# A helical minibinder against glutaredoxin

The glutaredoxin surface covered by this 94-residue minibinder is a patchwork of loops, short stretches of helix and part of a strand. It presents a tryptophan, a proline and other nonpolar side chains among both basic and acidic groups.

Target sequence: MSEIRKEVSENPVVLYMKGTPDQPMCGFSARASAILGSYGVPVYAVNILADPEKRQAIKEFSDWPTIPQVYVNGEFVGGSDILTQMYETGDLEELLKTVFAN

Starting binder sequence: SYRRRLRRLQEEAIVLEAFQYAVSGLAEGDEDAEEVERRALEAVAAGGVSPEVKEAAAALESEDQRRKYRPPYDERRSKFTEVFTEVQRLKRLQ

A model of the two together, with the target as the first chain:
Amino acid sequence: MSEIRKEVSENPVVLYMKGTPDQPMCGFSARASAILGSYGVPVYAVNILADPEKRQAIKEFSDWPTIPQVYVNGEFVGGSDILTQMYETGDLEELLKTVFAN
Amino acid sequence: SYRRRLRRLQEEAIVLEAFQYAVSGLAEGDEDAEEVERRALEAVAAGGVSPEVKEAAAALESEDQRRKYRPPYDERRSKFTEVFTEVQRLKRLQ
Repeated sequence: MSEIRKEVSENPVVLYMKGTPDQPMCGFSARASAILGSYGVPVYAVNILADPEKRQAIKEFSDWPTIPQVYVNGEFVGGSDILTQMYETGDLEELLKTVFAN
Repeated sequence: SYRRRLRRLQEEAIVLEAFQYAVSGLAEGDEDAEEVERRALEAVAAGGVSPEVKEAAAALESEDQRRKYRPPYDERRSKFTEVFTEVQRLKRLQ
């Protein structure tokens, strides 16, 4: 719990995913990683398959049962479906501009 | 009732996510997708979800229902986003 709190508070964009951005291990994680990568912003990616304790802890932290999970400025934004919608509407671009303005 | 409303909306969000996973074509062999489907069916059986969400859950019970009653992608995504956003809003008020 405290490690996750530190990660999401210290990094503007955090992605908890199955695998890594270079080698995603599920289609949902691949989609989320690709969407975030398209903006060219820093993304702190955490491979929960490498850390089973953190895999369970992140689900408890968010009170949400699925991976991936995206955090922006310490707040849980959603997973693959939310990210896909925000990408398609332009809302994600607007959010990231707000986060990285300056 | 605030906690009860949050619990109901959380269960509805899970049912809607399970539906999205079932029709996505990306969930094959995904253990988390199987877990969310199980939780969604439990929520429906418990009777805590609205009729509209219960209809979406019918697709989880058979392939025939998935083919026959596929709502449009935008409509599915909009309903899930609406419910999920309200869950996050209620959590922040705690």

All structures and outcomes here are computational predictions, untested by experiment. Each trial modifies the best design so far and is compared with it.

## Helix 4 and the target's helical face

The first trial puts methionine in place of binder Phe80, a helix 4 residue whose ring lies against target Trp64, Asp81 and Ile82. Predicted affinity falls. No reliable complex is modelled, but a flexible chain probably fills this space less well than a broad ring.

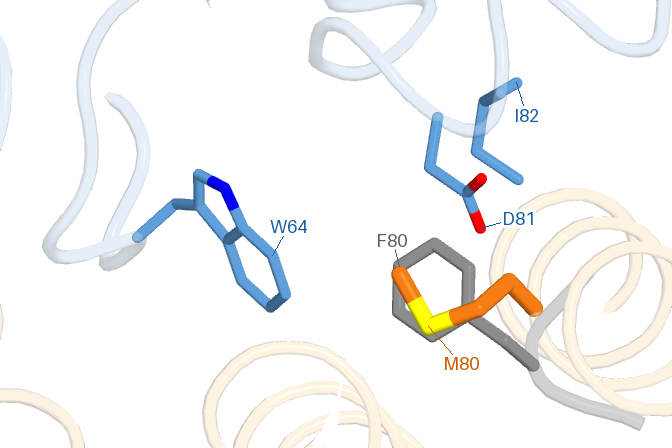
Methionine in place of binder Phe80 near target Trp64, Asp81 and Ile82, with the old side chain gray, the new one orange and target residues blue. Here and below, any dashes link polar atoms that lie close in one sampled model; the discussion ignores those that don't recur across predictions.

Binder Arg77 touches target Gln85 and forms a salt bridge with target Glu88. With glutamate in place of Arg77, the design ranks lower. Its placement is uncertain, though repulsion between the new carboxylate and Glu88 is a plausible cause.

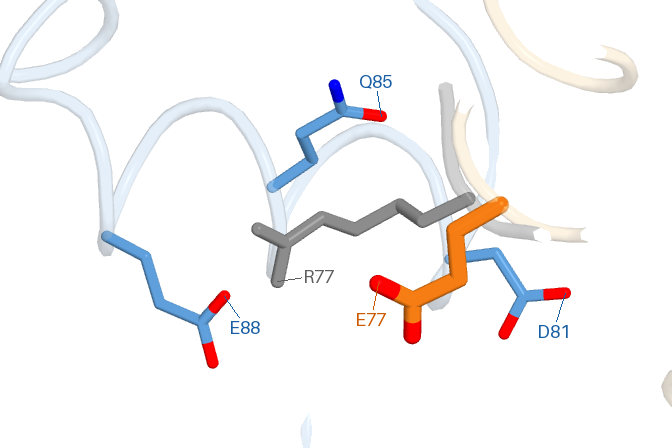
Glutamate in place of binder Arg77, with target Asp81, Gln85 and Glu88.

## Helix 1 and the adjoining loop

The next trial combines arginine in place of Tyr21, asparagine in place of Asp30 and isoleucine in place of Thr81. Binder Tyr21, on helix 1, rests on target Phe28 and Thr66; the loop residue Asp30 pairs with target Lys18; and Thr81, on helix 4, touches target Ile82 and hydrogen-bonds to target Gln85. Predicted affinity decreases sharply, and no dependable binding arrangement emerges. Aromatic packing, a salt bridge and a hydrogen bond are all at stake, so no single substitution can be blamed.

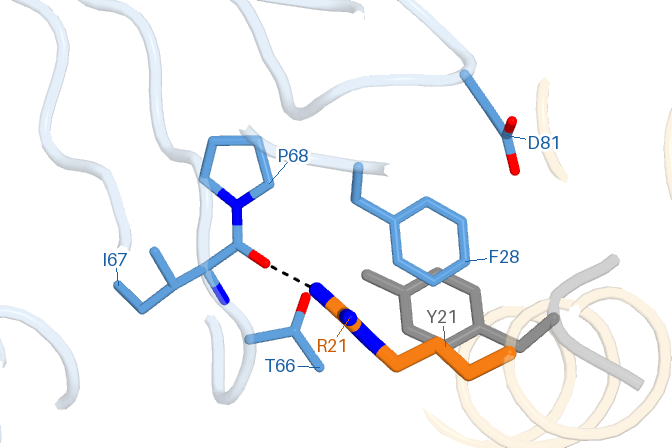
Arginine in place of binder Tyr21, with target residues including Phe28, Thr66 and Asp81.

Lysine in place of binder Asp30, on its own, changes the salt-bridge partner of target Lys18. This variant underperforms by a wide margin in silico. The complex cannot be modelled with confidence, but the charge reversal likely turns an attraction into a repulsion.

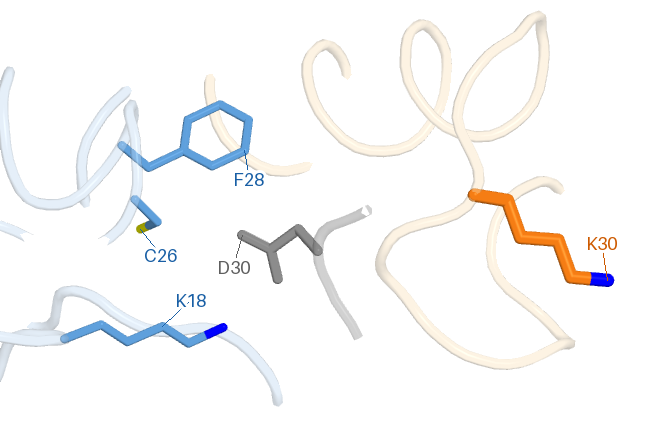
Lysine in place of binder Asp30, overlaid on the earlier design's pose, with target Lys18, Cys26 and Phe28.

## The aromatic side of helix 4

Binder Phe84 nestles among target Trp64, Phe76, Val77, Gly78 and Ile82. Proline in place of Phe84 makes predicted affinity fall steeply and leaves the binder's position unresolved. Proline removes the ring and lacks the backbone hydrogen-bond donor a helix normally uses, so lost packing and helix distortion may both contribute.

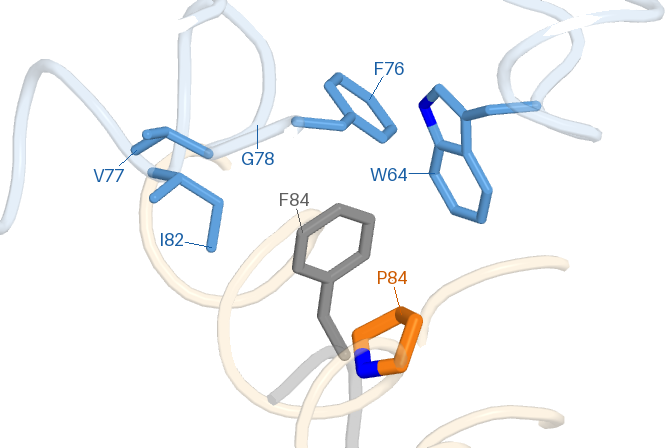
Proline in place of binder Phe84, overlaid on the earlier design's pose, with target Trp64, Phe76, Val77, Gly78 and Ile82.

Serine in place of binder Phe80 revisits the ring that meets target Trp64, Asp81 and Ile82. The design ranks far lower, without a trustworthy model of the complex. Small, polar serine presumably preserves even less nonpolar contact than methionine. The starting sequence remains the best design so far.

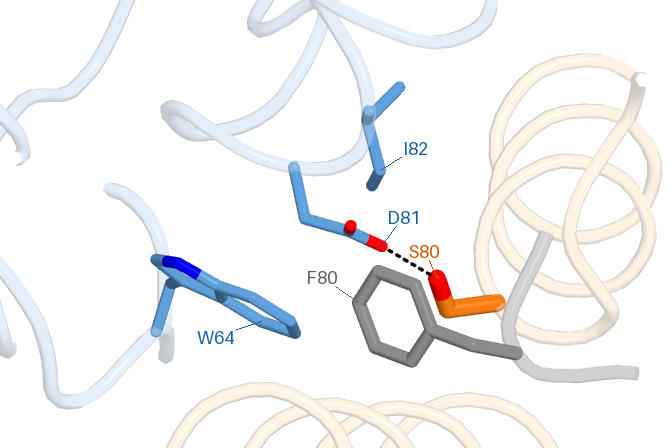
Serine in place of binder Phe80, with target Trp64, Asp81 and Ile82.

## The contact face of helix 1

Methionine in place of binder Tyr21 alters the side chain lying against target Phe28 and Thr66. Predicted affinity rises, and the substitution is carried forward. Methionine keeps the same partners, while binder Arg39 loses its packing against target Pro65. The contacts alone do not explain the gain; a slimmer, flexible nonpolar chain may fit more comfortably.

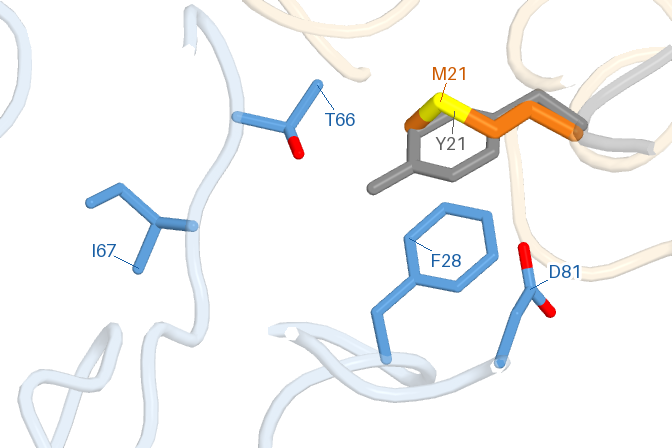
Methionine in place of binder Tyr21, with target Phe28, Thr66, Ile67 and Asp81.

In this design, binder Gln20 both touches and hydrogen-bonds to target Asp81. With leucine in place of Gln20, predicted affinity increases, making this the best design so far. Leucine still lies against Asp81, without the hydrogen bond, and binder Arg77 gains a hydrogen bond to target Gln85. That bond, or leucine's strong preference for helices, may outweigh the lost interaction.

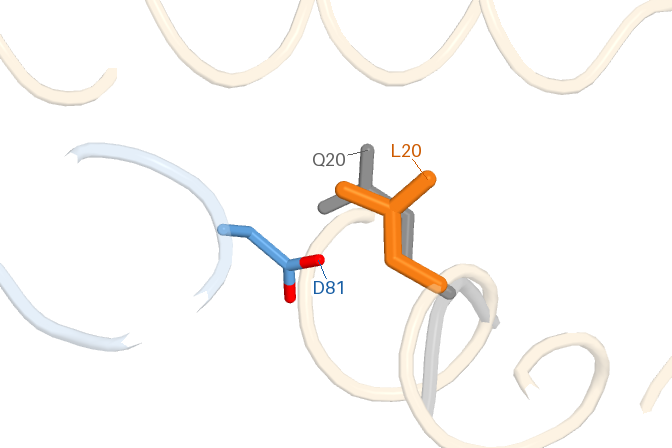
Leucine in place of binder Gln20, beside target Asp81.

Next comes phenylalanine in place of binder Ala13, whose methyl group meets target Trp64. The variant ranks much lower. The new ring also touches Trp64, but binder Gln10 and Ile14 lose contact with it, and Gln10 loses its hydrogen bond to the backbone of target Asp63. The extra bulk appears to push this part of helix 1 away from the target.

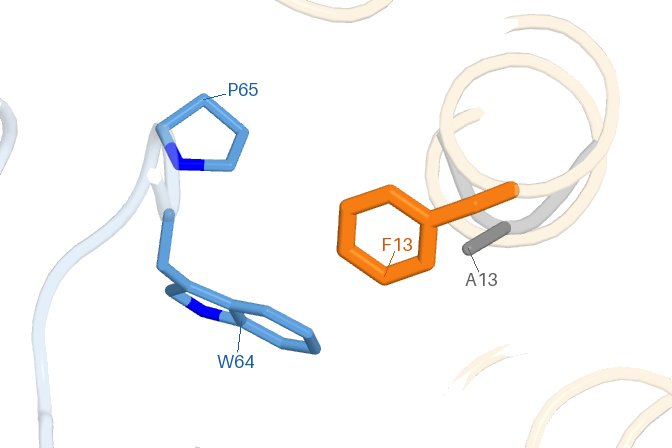
Phenylalanine in place of binder Ala13, with target Trp64 and Pro65.

## Helix 4 and the neighbouring helices

Binder Ser78 only grazes target Gln85. Alanine in place of Ser78 leaves predicted affinity essentially unchanged and is not retained. Alanine makes the same glancing contact, suggesting that the hydroxyl contributes little.

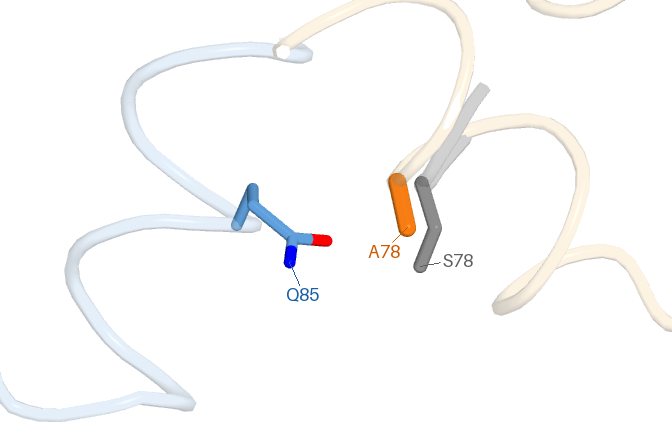
Alanine in place of binder Ser78, near target Gln85.

Glutamine in place of binder Phe80 again changes the contact with target Trp64, Asp81 and Ile82. Predicted affinity falls markedly. Glutamine reaches only Ile82. Elsewhere, binder Gln10 leaves target Trp64 and binder Lys91 loses its salt bridge to target Asp63, although binder Glu17 now touches target Thr66. Together with methionine and serine, this result suggests that the site needs a broad nonpolar group spanning Trp64 and Ile82.

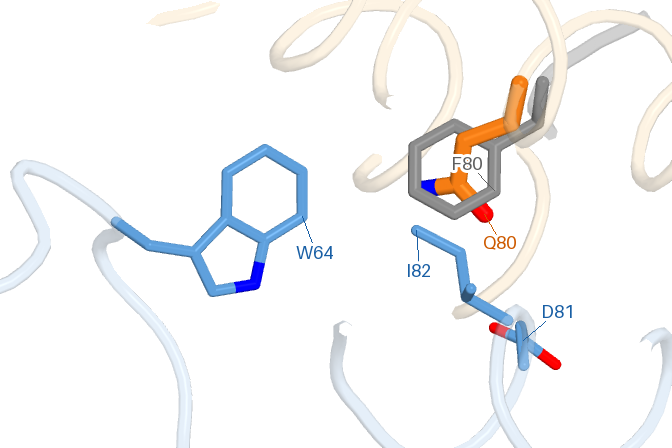
Glutamine in place of binder Phe80, with target Trp64, Asp81 and Ile82.

Another trial joins tryptophan in place of Asp32 with asparagine in place of both Arg77 and Arg92. Binder Asp32, on helix 2, forms salt bridges with target Lys18, Arg55 and Lys59. On helix 4, binder Arg77 engages target Thr84, Gln85 and Glu88, whereas binder Arg92 merely brushes target Glu75. The combination greatly underperforms in silico and yields no reliable docking geometry. Removing an acid from a basic cluster is a likely cost, but its effect cannot be separated from the others.

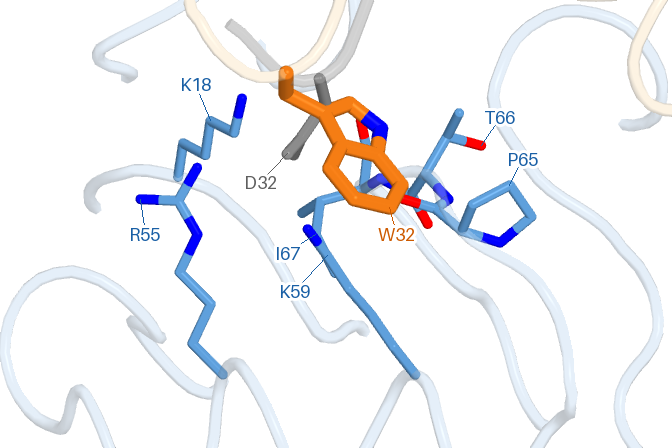
Tryptophan in place of binder Asp32, overlaid on the earlier design's pose, with target residues including Lys18, Arg55 and Lys59.

Tyrosine in place of binder Arg77 exchanges a residue that touches target Thr84, hydrogen-bonds to target Gln85 and pairs with target Glu88. The variant ranks about level with the best design so far, so arginine stays. Tyrosine lies along target Asp81, Thr84 and Gln85, while binder Gln10 loses contact with target Trp64 and binder Tyr73 loses a hydrogen bond to Asp81. Ring packing may offset these losses. The salt bridge thus seems dispensable, which fits repulsion as the trouble with glutamate.

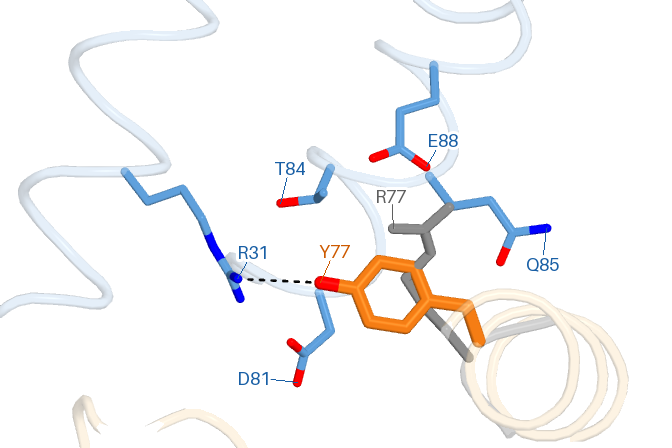
Tyrosine in place of binder Arg77, with target Arg31, Asp81, Thr84, Gln85 and Glu88.

Aspartate in place of Ala13, glycine in place of Leu20 and tyrosine in place of Phe84 are tried together. Binder Ala13 meets target Trp64, binder Leu20 meets target Asp81, and binder Phe84 sits among target Trp64, Phe76, Gly78 and Ile82. A large decrease in predicted affinity follows, with no convincing model of the complex. A charge beside tryptophan, a helix-loosening glycine and a hydroxyl in a nonpolar site could each be responsible.

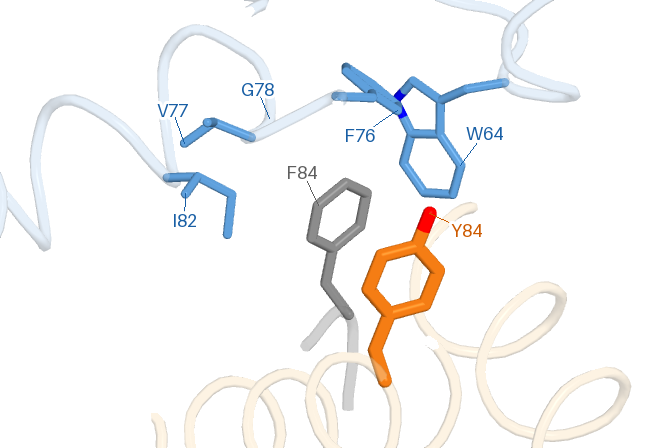
Tyrosine in place of binder Phe84, overlaid on the earlier design's pose, with target Trp64, Phe76, Val77, Gly78 and Ile82.

## The rim of the interface

Binder Asp74, on helix 4, lies near target Glu88, which shares its negative charge. With leucine in place of Asp74, predicted affinity holds roughly steady, and the substitution is set aside. Leucine makes no consistent target contact, and the repulsion it removes is probably weak.

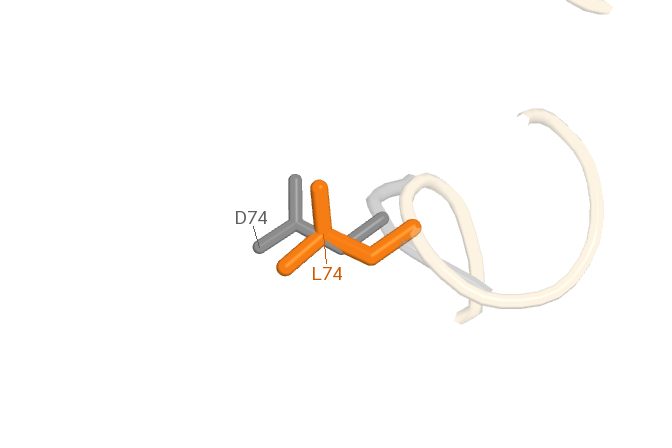
Leucine in place of binder Asp74, with no target residue close enough to be drawn.

Leucine in place of Arg39 is then combined with glutamine in place of Pro72 and alanine in place of Ser78. Binder Arg39, on helix 2, scarcely reaches target Pro65; on helix 4, binder Pro72 has no stable target contact and Ser78 skims target Gln85. This variant far outperforms the best design so far in silico, and all three substitutions are kept. Leu39 settles against Pro65, Gln72 has no regular target partner, Ala78 still skims Gln85, and binder Tyr73 gains a hydrogen bond to target Arg31. Better nonpolar packing and a more regular helix without proline are both plausible reasons. Ala78 makes little difference alone, and neither of the other substitutions is tested separately.

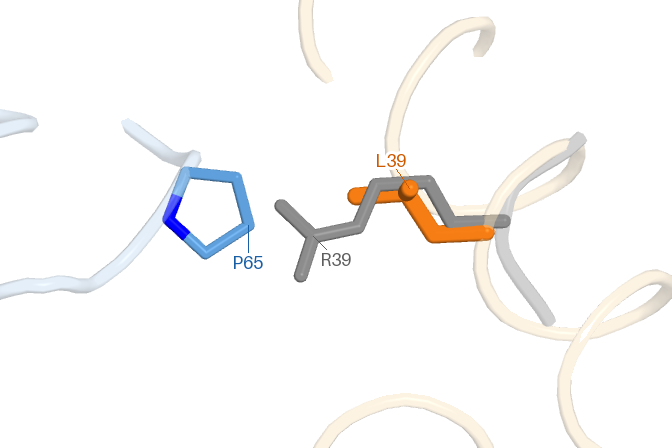
Leucine in place of binder Arg39, beside target Pro65.

## The interface as a whole

The best design overall carries Leu20, Met21, Leu39, Gln72 and Ala78. It ranks far higher than the start, and its interface is predicted with confidence.

Final binder sequence: SYRRRLRRLQEEAIVLEAFLMAVSGLAEGDEDAEEVERLALEAVAAGGVSPEVKEAAAALESEDQRRKYRPQYDERRAKFTEVFTEVQRLKRLQ

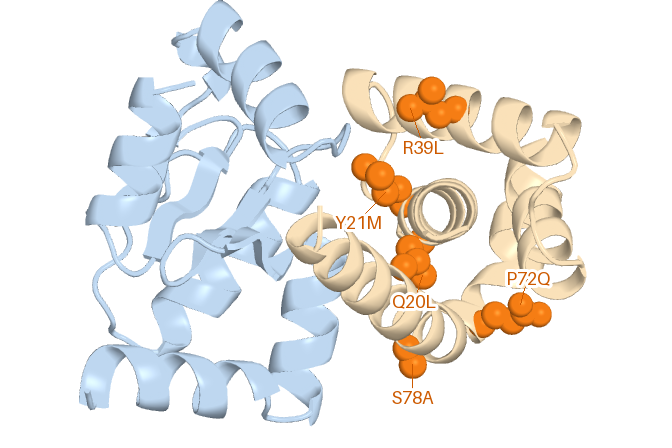
The final complex, with the target pale blue, the binder pale orange and the side chains that differ from the start as orange spheres.

The predictions favor a nonpolar core in which binder Phe80 and Phe84 cover target Trp64 and Ile82, with a small residue at binder position 13 leaving room for its neighbours. Around this core, they favor methionine at position 21 against target Phe28 and Thr66, and leucine at position 20 beside target Asp81. Leucine at position 39, against target Pro65, is supported only in combination with Gln72 and Ala78.

The target's basic patch of Lys18, Arg55 and Lys59 appears best matched by acids at binder positions 30 and 32, although the evidence for position 32 is indirect. Position 77 accepts arginine or tyrosine, and positions 74 and 78 tolerate the substitutions tried. The predictions argue against charge reversal at 30 or 77, a bulky ring at 13, proline at 84, and a smaller or polar replacement for the ring at 80.